Biochemist: The target is a Microvirus nonstructural protein: MKCGVFSIYDSAAGVFTAPTIDVTDVSAKRSFSQAVNNAGSVMGFKPSDFSLYRVGFFDVENGSIEPCVPPVQIVSADRCMKVVIDDEV

The starting nanobody is: QVQLVETGGGSVQAGDSLTLSCAASERSLSNYVIGWYRQVPGKEREPVAALYVNGGYTNYADSVEGRFTISRDNAKNTMYLRMSSLKPEDTAVYYCAAQNYLLLLNGRVYWGQGTQVTVSS

Predicted starting complex, target first:
Amino acid sequence: MKCGVFSIYDSAAGVFTAPTIDVTDVSAKRSFSQAVNNAGSVMGFKPSDFSLYRVGFFDVENGSIEPCVPPVQIVSADRCMKVVIDDEV
Amino acid sequence: QVQLVETGGGSVQAGDSLTLSCAASERSLSNYVIGWYRQVPGKEREPVAALYVNGGYTNYADSVEGRFTISRDNAKNTMYLRMSSLKPEDTAVYYCAAQNYLLLLNGRVYWGQGTQVTVSS
């Protein structure tokens, strides 16, 4: 089984954060949305500077790591900010 | 563990300047994003300024840009917010916060206890 390896890219600083593992892109996106909206997150200052990327895959059966070249953008933080409008339809 | 203590709050007149300090006592904040936030009663905390020390990178809220300056003294493990041209709408409790920059996805945000700033007419 291969898990995704995810990292946040800060385009203003030009760096990726320490990566984390998640089962799916959808689950990683949910965790990212929660982090973006957490009080005190620096991402809330300028969300357009931060994006979630899948940088590779991790095989839980043999410990292998396969890079994504280039990294795959999943979502920008500004698309994850809380809004009054929602998608209840 | 990071413990943060804010100082320098008080009451001032509109147009005055005030400098807030935030000192960390247990660990270097060299790899931390440092921020100032403020809260008016009945509202959520809002971002004011952030400093990413390693890159010299700063962000300010639009309402304070040009008036406030965030800075840091790594030797004293202390962050500062210099507030100039203060307005009554800057009245709030000001909090400093720190988060390990490499752990933005799942790292803890550490908060100080807050310091009151009151700006009169």

Structural biologist: All structures and binding effects here are computed predictions, not experimental measurements.

Biochemist: Numbering each chain sequentially, could Ala50Ile/Asn59Trp/Tyr101Asn/Leu104Ile cost the binder some of its grip?

Structural biologist: Yes, the predicted grip loosens, so the start remains our reference, the best design so far. There, binder Ala50 and Asn59 rest against target Phe45, Tyr101 hydrogen-bonds to target Asp10, and Leu104 sits among target Thr17, Val42, Met43 and Phe50. The variant cannot be placed reliably, leaving the cause unclear.

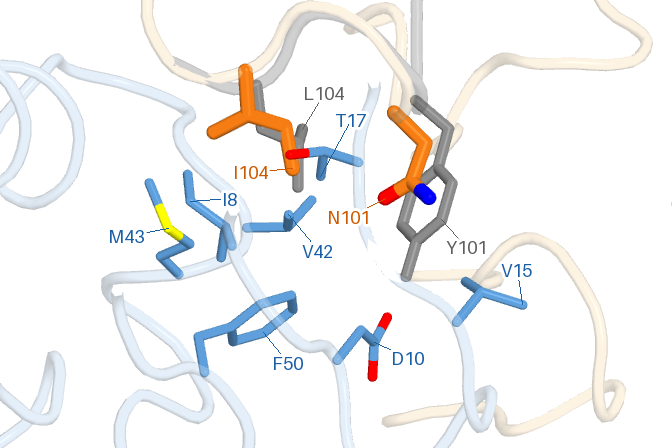
Leu104Ile and Tyr101Asn near target Asp10, Val42 and Phe50, with old side chains gray, new ones orange and target residues blue. Each close-up shows one of several predicted models, with close polar atoms joined by dashes; the text follows the consensus of the predictions, so the two can differ.

Biochemist: Should I expect Tyr57Arg/Asn106His to boost binding?

Structural biologist: Yes, a large boost is predicted, and this becomes the reference. In CDR2, Tyr57 leans on target Ala12, whereas arginine forms salt bridges with target Asp10 and Asp49. In CDR3, histidine settles against target Thr20, which asparagine only grazes. Pairing a positive charge with two carboxylates plausibly helps, though the trial isolates neither substitution.

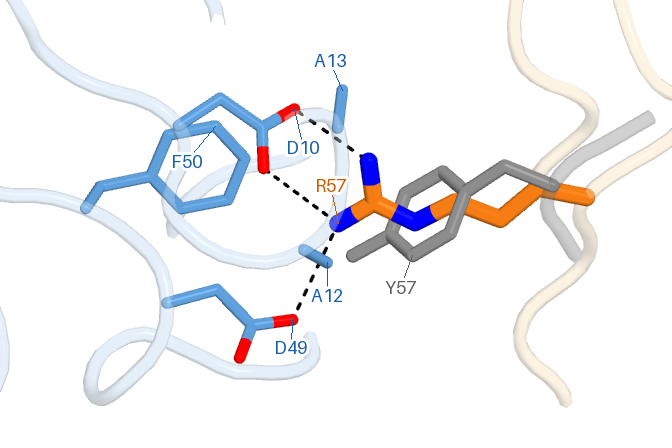
Tyr57Arg beside target Asp10, Ala12 and Asp49.

Biochemist: Is Tyr101Val/Leu105Met likely to strengthen binding?

Structural biologist: No, it is predicted to be about neutral, so the reference stands. Valine loses the CDR3 tyrosine's contacts with target Asp10 and Val15. Methionine keeps leucine's contacts with target Ile8, Ser31 and Phe32 and adds Thr20, while binder Gln99 gains a hydrogen bond to the target's Val42 backbone. Gains and losses may cancel.

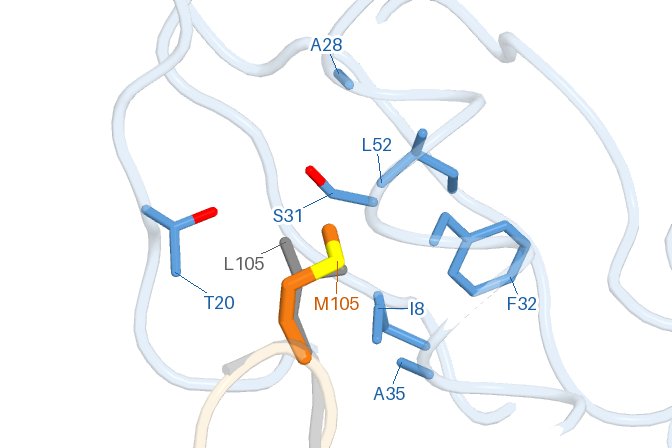
Leu105Met among target Ile8, Thr20, Ser31 and Phe32.

Biochemist: Could Tyr101Gln/Leu105Asn loosen the binder's hold?

Structural biologist: Yes, the modelled hold loosens sharply, and neither substitution is kept. No dependable bound arrangement emerges. My inference is that polar asparagine poorly replaces leucine against hydrophobic target Ile8 and Phe32, although removing the tyrosine beside target Asp10 may also matter.

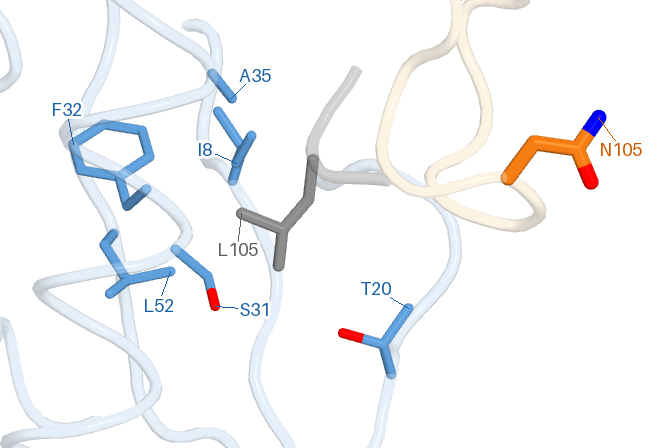
Leu105Asn laid onto the reference pose, near target Ile8, Ser31 and Phe32.

Biochemist: Should I expect a boost from Tyr52Ile/Tyr101Arg/Leu104Pro/Leu105Val?

Structural biologist: No, expect a steep decline. In the reference, Leu104 touches target Met43 and Phe50, and Leu105 meets target Ile8, Ser31 and Phe32. Proline restricts the backbone and valine has less reach, so that packing could suffer. With four substitutions and no trustworthy pose, this is conjecture.

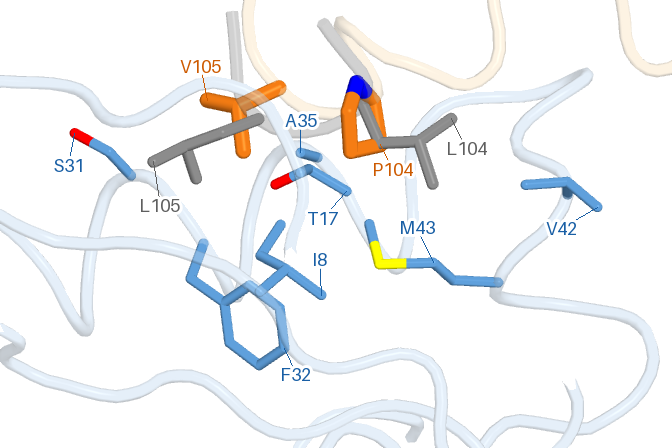
Leu104Pro and Leu105Val near target Ile8, Phe32, Val42 and Met43.

Biochemist: Is Val33Leu/Leu102Ile likely to strengthen binding?

Structural biologist: No, it greatly weakens predicted binding. Residue 33 in CDR1 still touches target Val42, and residue 102 in CDR3 keeps its backbone hydrogen bond with target Ala18 while adding packing there. The contacts do not explain the decline.

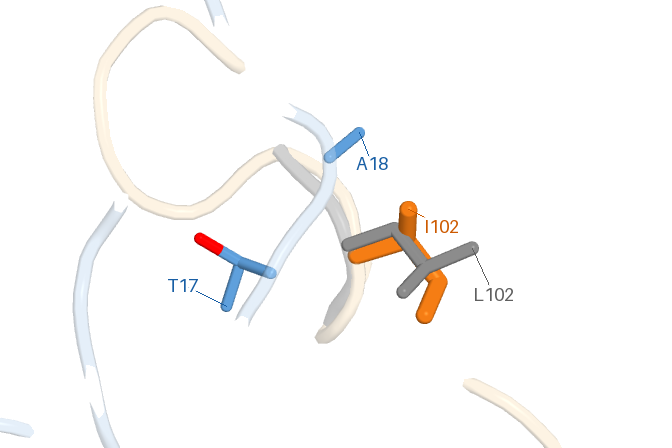
Leu102Ile beside target Thr17 and Ala18.

Biochemist: Could Gly55Asp/Val109Ile cost the binder some grip?

Structural biologist: No, the predicted grip tightens, and both substitutions enter the reference. In CDR3, valine touches target Gly40, while isoleucine, one carbon larger, also reaches Asn38. Binder Asp55 has no stable partner on the target. Elsewhere, binder Gln99 gains a hydrogen bond to the target's Val42 backbone, and Arg57 loses its bridge to target Asp49. The added packing may contribute, but the two substitutions are not separated.

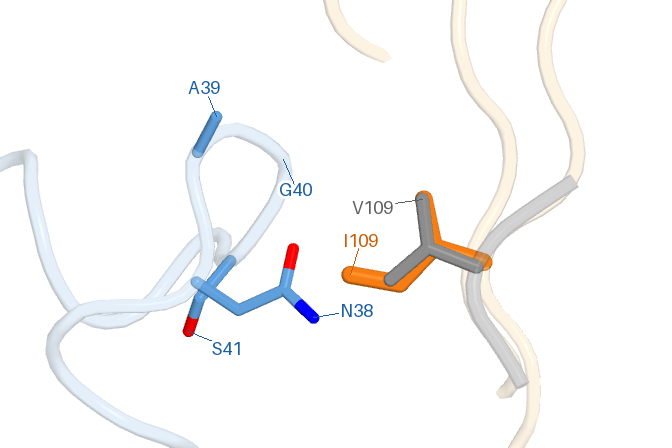
Val109Ile beside target Asn38 and Gly40.

Biochemist: Should I expect Ile34Val/Asn54Gly/Gly56Arg/Asn100Asp to boost binding?

Structural biologist: Yes, a boost is predicted, and all four join the reference. These positions span the three CDRs, yet none consistently touches the target before or after. Binder Arg57 regains its bridge to target Asp49, while binder Gln99 loses its hydrogen bond. An indirect effect on loop shape or charge is possible, but the contacts do not settle it.

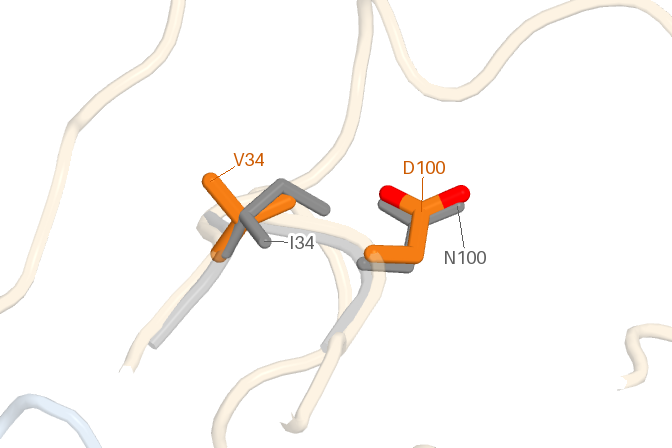
Ile34Val and Asn100Asp, with no target residue close enough to draw.

Biochemist: Is Ala50Val/Ile109Phe likely to strengthen binding?

Structural biologist: No, computed binding is much weaker, so the reference stays. Valine keeps alanine's contact with target Phe45 and adds Val42. Phenylalanine retains target Gly40 but loses Asn38. Either larger side chain may fit awkwardly, so added hydrophobic bulk is no guarantee of improvement.

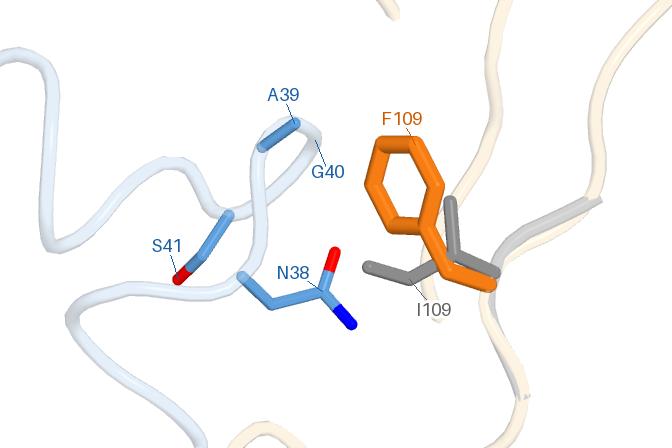
Ile109Phe near target Asn38, Ala39, Gly40 and Ser41.

Biochemist: Could Tyr52Phe/Leu102Phe cost some grip?

Structural biologist: Yes, the modelled grip loosens. Without its hydroxyl, the CDR2 ring at 52 still meets target Val42 and also reaches Phe50. Binder residue 102 keeps its hydrogen bond with target Ala18, which uses only backbone atoms. These contacts offer no clear reason for the loss.

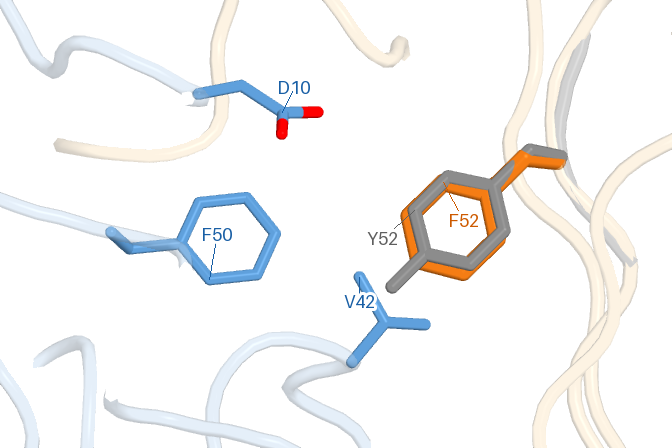
Tyr52Phe near target Asp10, Val42 and Phe50.

Biochemist: Should I expect Ala50Gly/Leu102Phe to improve binding?

Structural biologist: No, expect a large decline. Lacking alanine's methyl group, glycine hardly reaches target Phe45, and binder Leu104 loses target Val42. The backbone bond to target Ala18 survives. Lost packing is a reasonable explanation, though Leu102Phe appears in both this trial and the previous one and may share responsibility.

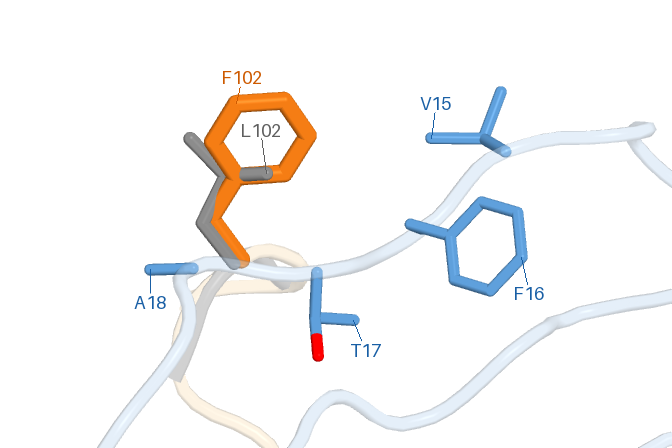
Leu102Phe alongside target Val15, Phe16, Thr17 and Ala18.

Biochemist: Is Tyr52Arg/Tyr101Phe/Leu103Thr/Ile109Glu likely to strengthen binding?

Structural biologist: No, it is predicted to weaken it greatly. Arg52 trades packing against target Val42 for salt bridges with Asp10 and Asp49, but binder Arg57 loses both, so the bridges merely change hands. Phe101 lacks the hydroxyl that bonds to target Asp10, and Glu109 only skims the target loop where isoleucine packs. Binder residue 103 makes little contact either way.

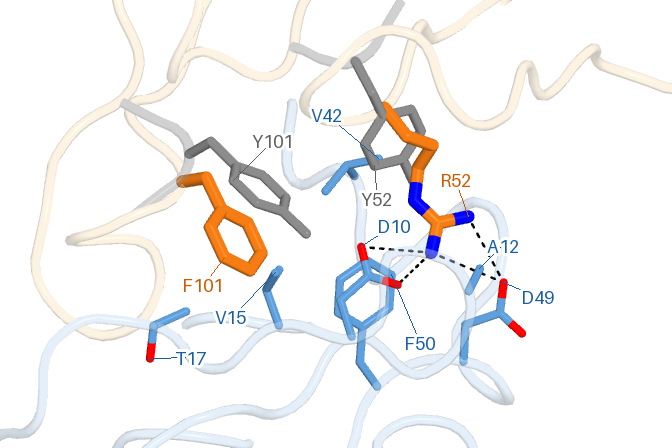
Tyr101Phe and Tyr52Arg near target Asp10, Val15, Val42 and Asp49.

Biochemist: Could Ala50Leu/Tyr52Met/Tyr101Arg/His106Asn weaken the grip?

Structural biologist: Yes, the predicted grip loosens considerably. Leu50 adds contact with target Val42, and Arg101 forms a salt bridge with target Asp10. However, Met52 loses tyrosine's packing against target Val42, Asn106 only brushes target Thr20, and Arg57 gives up target Asp49. The new contacts apparently cannot offset those losses.

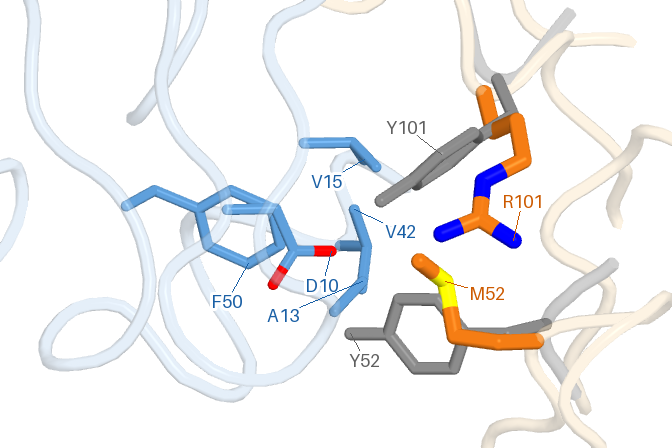
Tyr101Arg and Tyr52Met near target Asp10, Val15 and Val42.

Biochemist: Should I expect Tyr52Val/Tyr101Ser to boost binding?

Structural biologist: No, expect a marked drop. The tyrosines lie against target Val42 and Val15, and Tyr101 hydrogen-bonds to target Asp10. Their replacements make only glancing contact, probably because they are too short. Serine has a hydroxyl too, but lacks the ring that carries it out to the target.

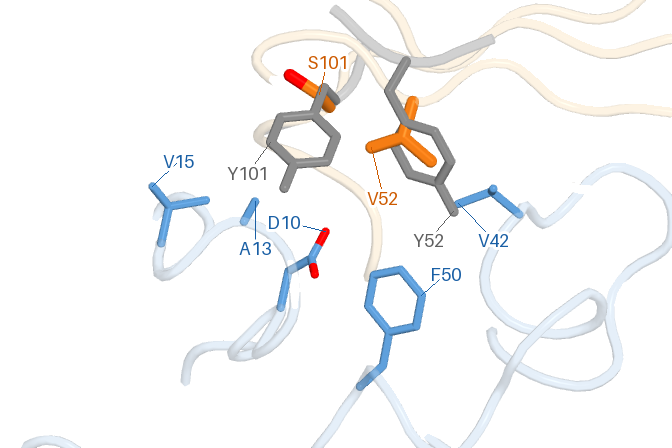
Tyr101Ser and Tyr52Val near target Asp10, Val15 and Val42.

Biochemist: Is Tyr52Arg/Ile109Val likely to strengthen binding?

Structural biologist: No, modelled binding is far weaker. Again Arg52 pairs with target Asp10 and Asp49 while binder Arg57 loses both, suggesting that the arginines compete for one acidic patch. Valine at 109 also gives up target Asn38, so either substitution could contribute.

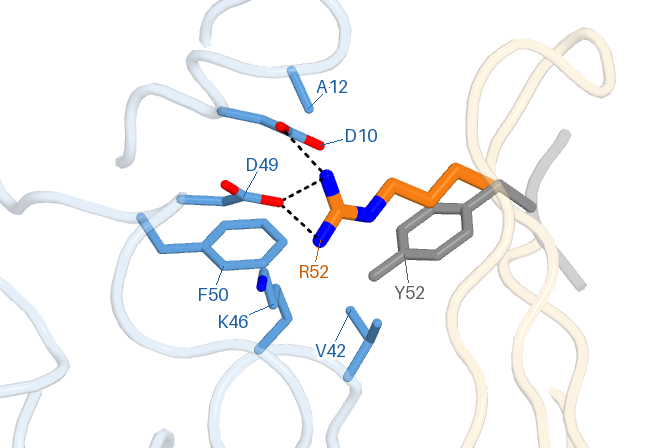
Tyr52Arg beside target Asp10, Asp49 and Phe50.

Biochemist: Could Tyr52His/Asn59Ser cost the binder some of its hold?

Structural biologist: Yes, a great deal in the prediction. Histidine still touches target Val42 and serine still touches target Phe45, so the direct contacts explain little. Binder Arg57 does lose its bridge to target Asp49, which may reflect a disturbance of CDR2.

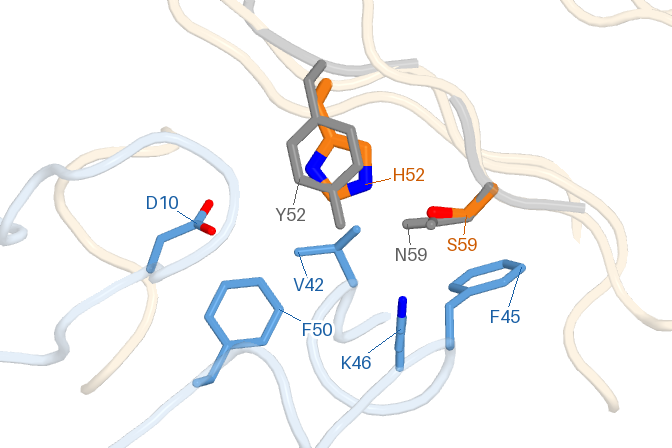
Tyr52His and Asn59Ser near target Val42, Phe45 and Lys46.

Biochemist: Should I expect Leu105Tyr/Ile109Tyr to boost binding?

Structural biologist: No, expect a steep decline. Tyr105 keeps target Ile8 and Phe32, adds Thr20, Ser31 and Leu52, and hydrogen-bonds to the target's Ala28 backbone. Tyr109 keeps target Asn38 and Gly40 and adds Ser41. These broader contacts do not account for the result; perhaps accommodating the rings strains CDR3.

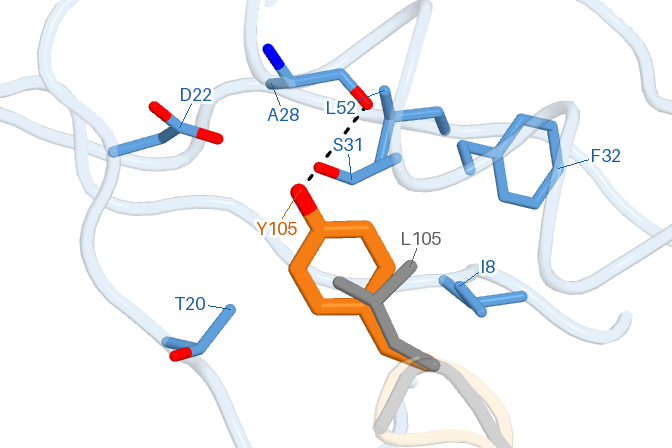
Leu105Tyr among target Ile8, Ala28, Phe32 and Leu52.

Biochemist: Is Leu104Glu/Leu105Trp likely to strengthen binding?

Structural biologist: No, predicted binding falls sharply, and the binder's placement is uncertain. Glutamate would bring a charge to where leucine meets target Val42, Met43 and Phe50, and burying an unpaired charge is generally costly. Tryptophan might also crowd target Ile8 and Phe32.

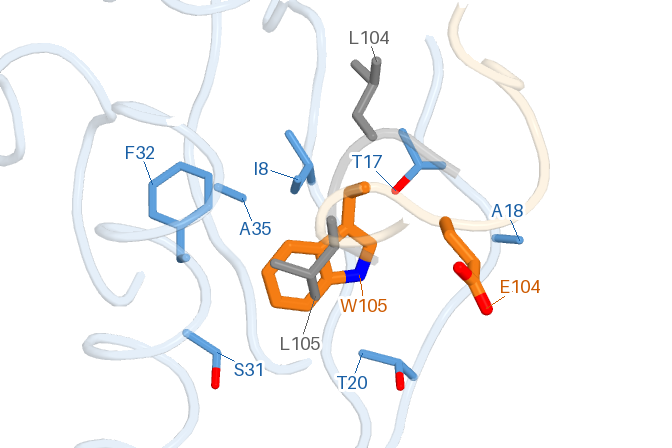
Leu105Trp and Leu104Glu near target Ile8, Thr17 and Phe32.

Biochemist: Could Arg57Tyr/Asn59Phe/Leu104Asp/Leu105Ile cost the binder some grip?

Structural biologist: Yes, the computed grip loosens greatly, with no reliable complex to inspect. Tyrosine cannot reproduce arginine's salt bridges to target Asp10 and Asp49, and aspartate seems ill suited to the hydrophobic surroundings of binder Leu104. The substitutions facing target Phe45 and Phe32 cannot be judged separately.

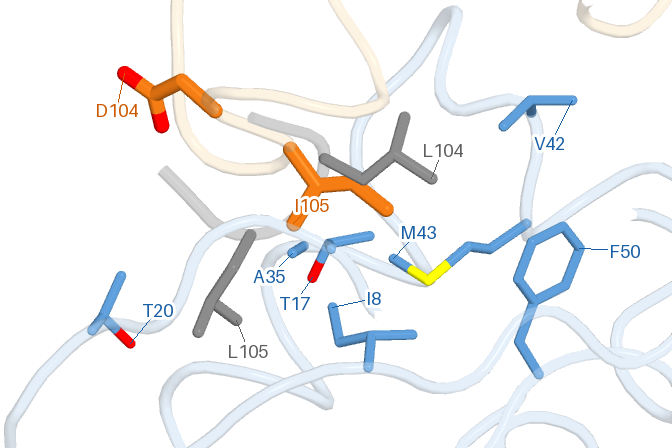
Leu105Ile and Leu104Asp near target Ile8, Val42, Met43 and Phe50.

Biochemist: Which design comes out best overall?

Structural biologist: The reference carrying Tyr57Arg/Asn106His, Gly55Asp/Val109Ile and Ile34Val/Asn54Gly/Gly56Arg/Asn100Asp. Its interface is confidently modelled, and it is predicted to bind far better than the start.

Its sequence is: QVQLVETGGGSVQAGDSLTLSCAASERSLSNYVVGWYRQVPGKEREPVAALYVGDRRTNYADSVEGRFTISRDNAKNTMYLRMSSLKPEDTAVYYCAAQDYLLLLHGRIYWGQGTQVTVSS

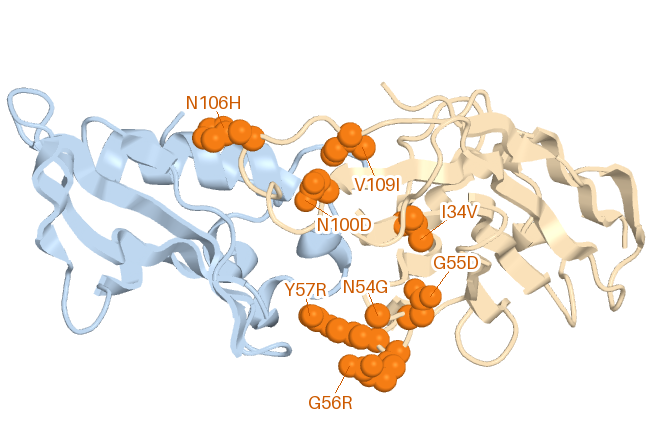
The whole final complex, with the target pale blue, the binder pale orange and side chains that differ from the start as orange spheres.

Biochemist: So what does this target want from a binder?

Structural biologist: The predictions favor arginine at binder position 57, bridging target Asp10 and Asp49, with Tyr52 against target Val42. Tyr101 also bonds to target Asp10, although valine there is tolerated alongside Leu105Met. CDR3 does best with medium-sized hydrophobic side chains: Leu104 against target Val42, Met43 and Phe50, Leu105 against target Ile8 and Phe32, and Ile109 against target Asn38 and Gly40. Leu102 pairs its backbone with target Ala18, and His106 rests on target Thr20.

The favored designs also keep binder Tyr37, Pro47, the small Ala50 and Asn59 around target Phe45, Val33 against target Val42, and Trp111 against target Ala39 and Gly40.

The predictions argue against a competing arginine at binder position 52, acidic residues or proline at 104, resizing Ala50, and aromatic rings at 102, 105 or 109. Because every trial combines substitutions, these are patterns rather than verdicts on single residues. Preserving the existing fit generally fares better than simply adding contacts.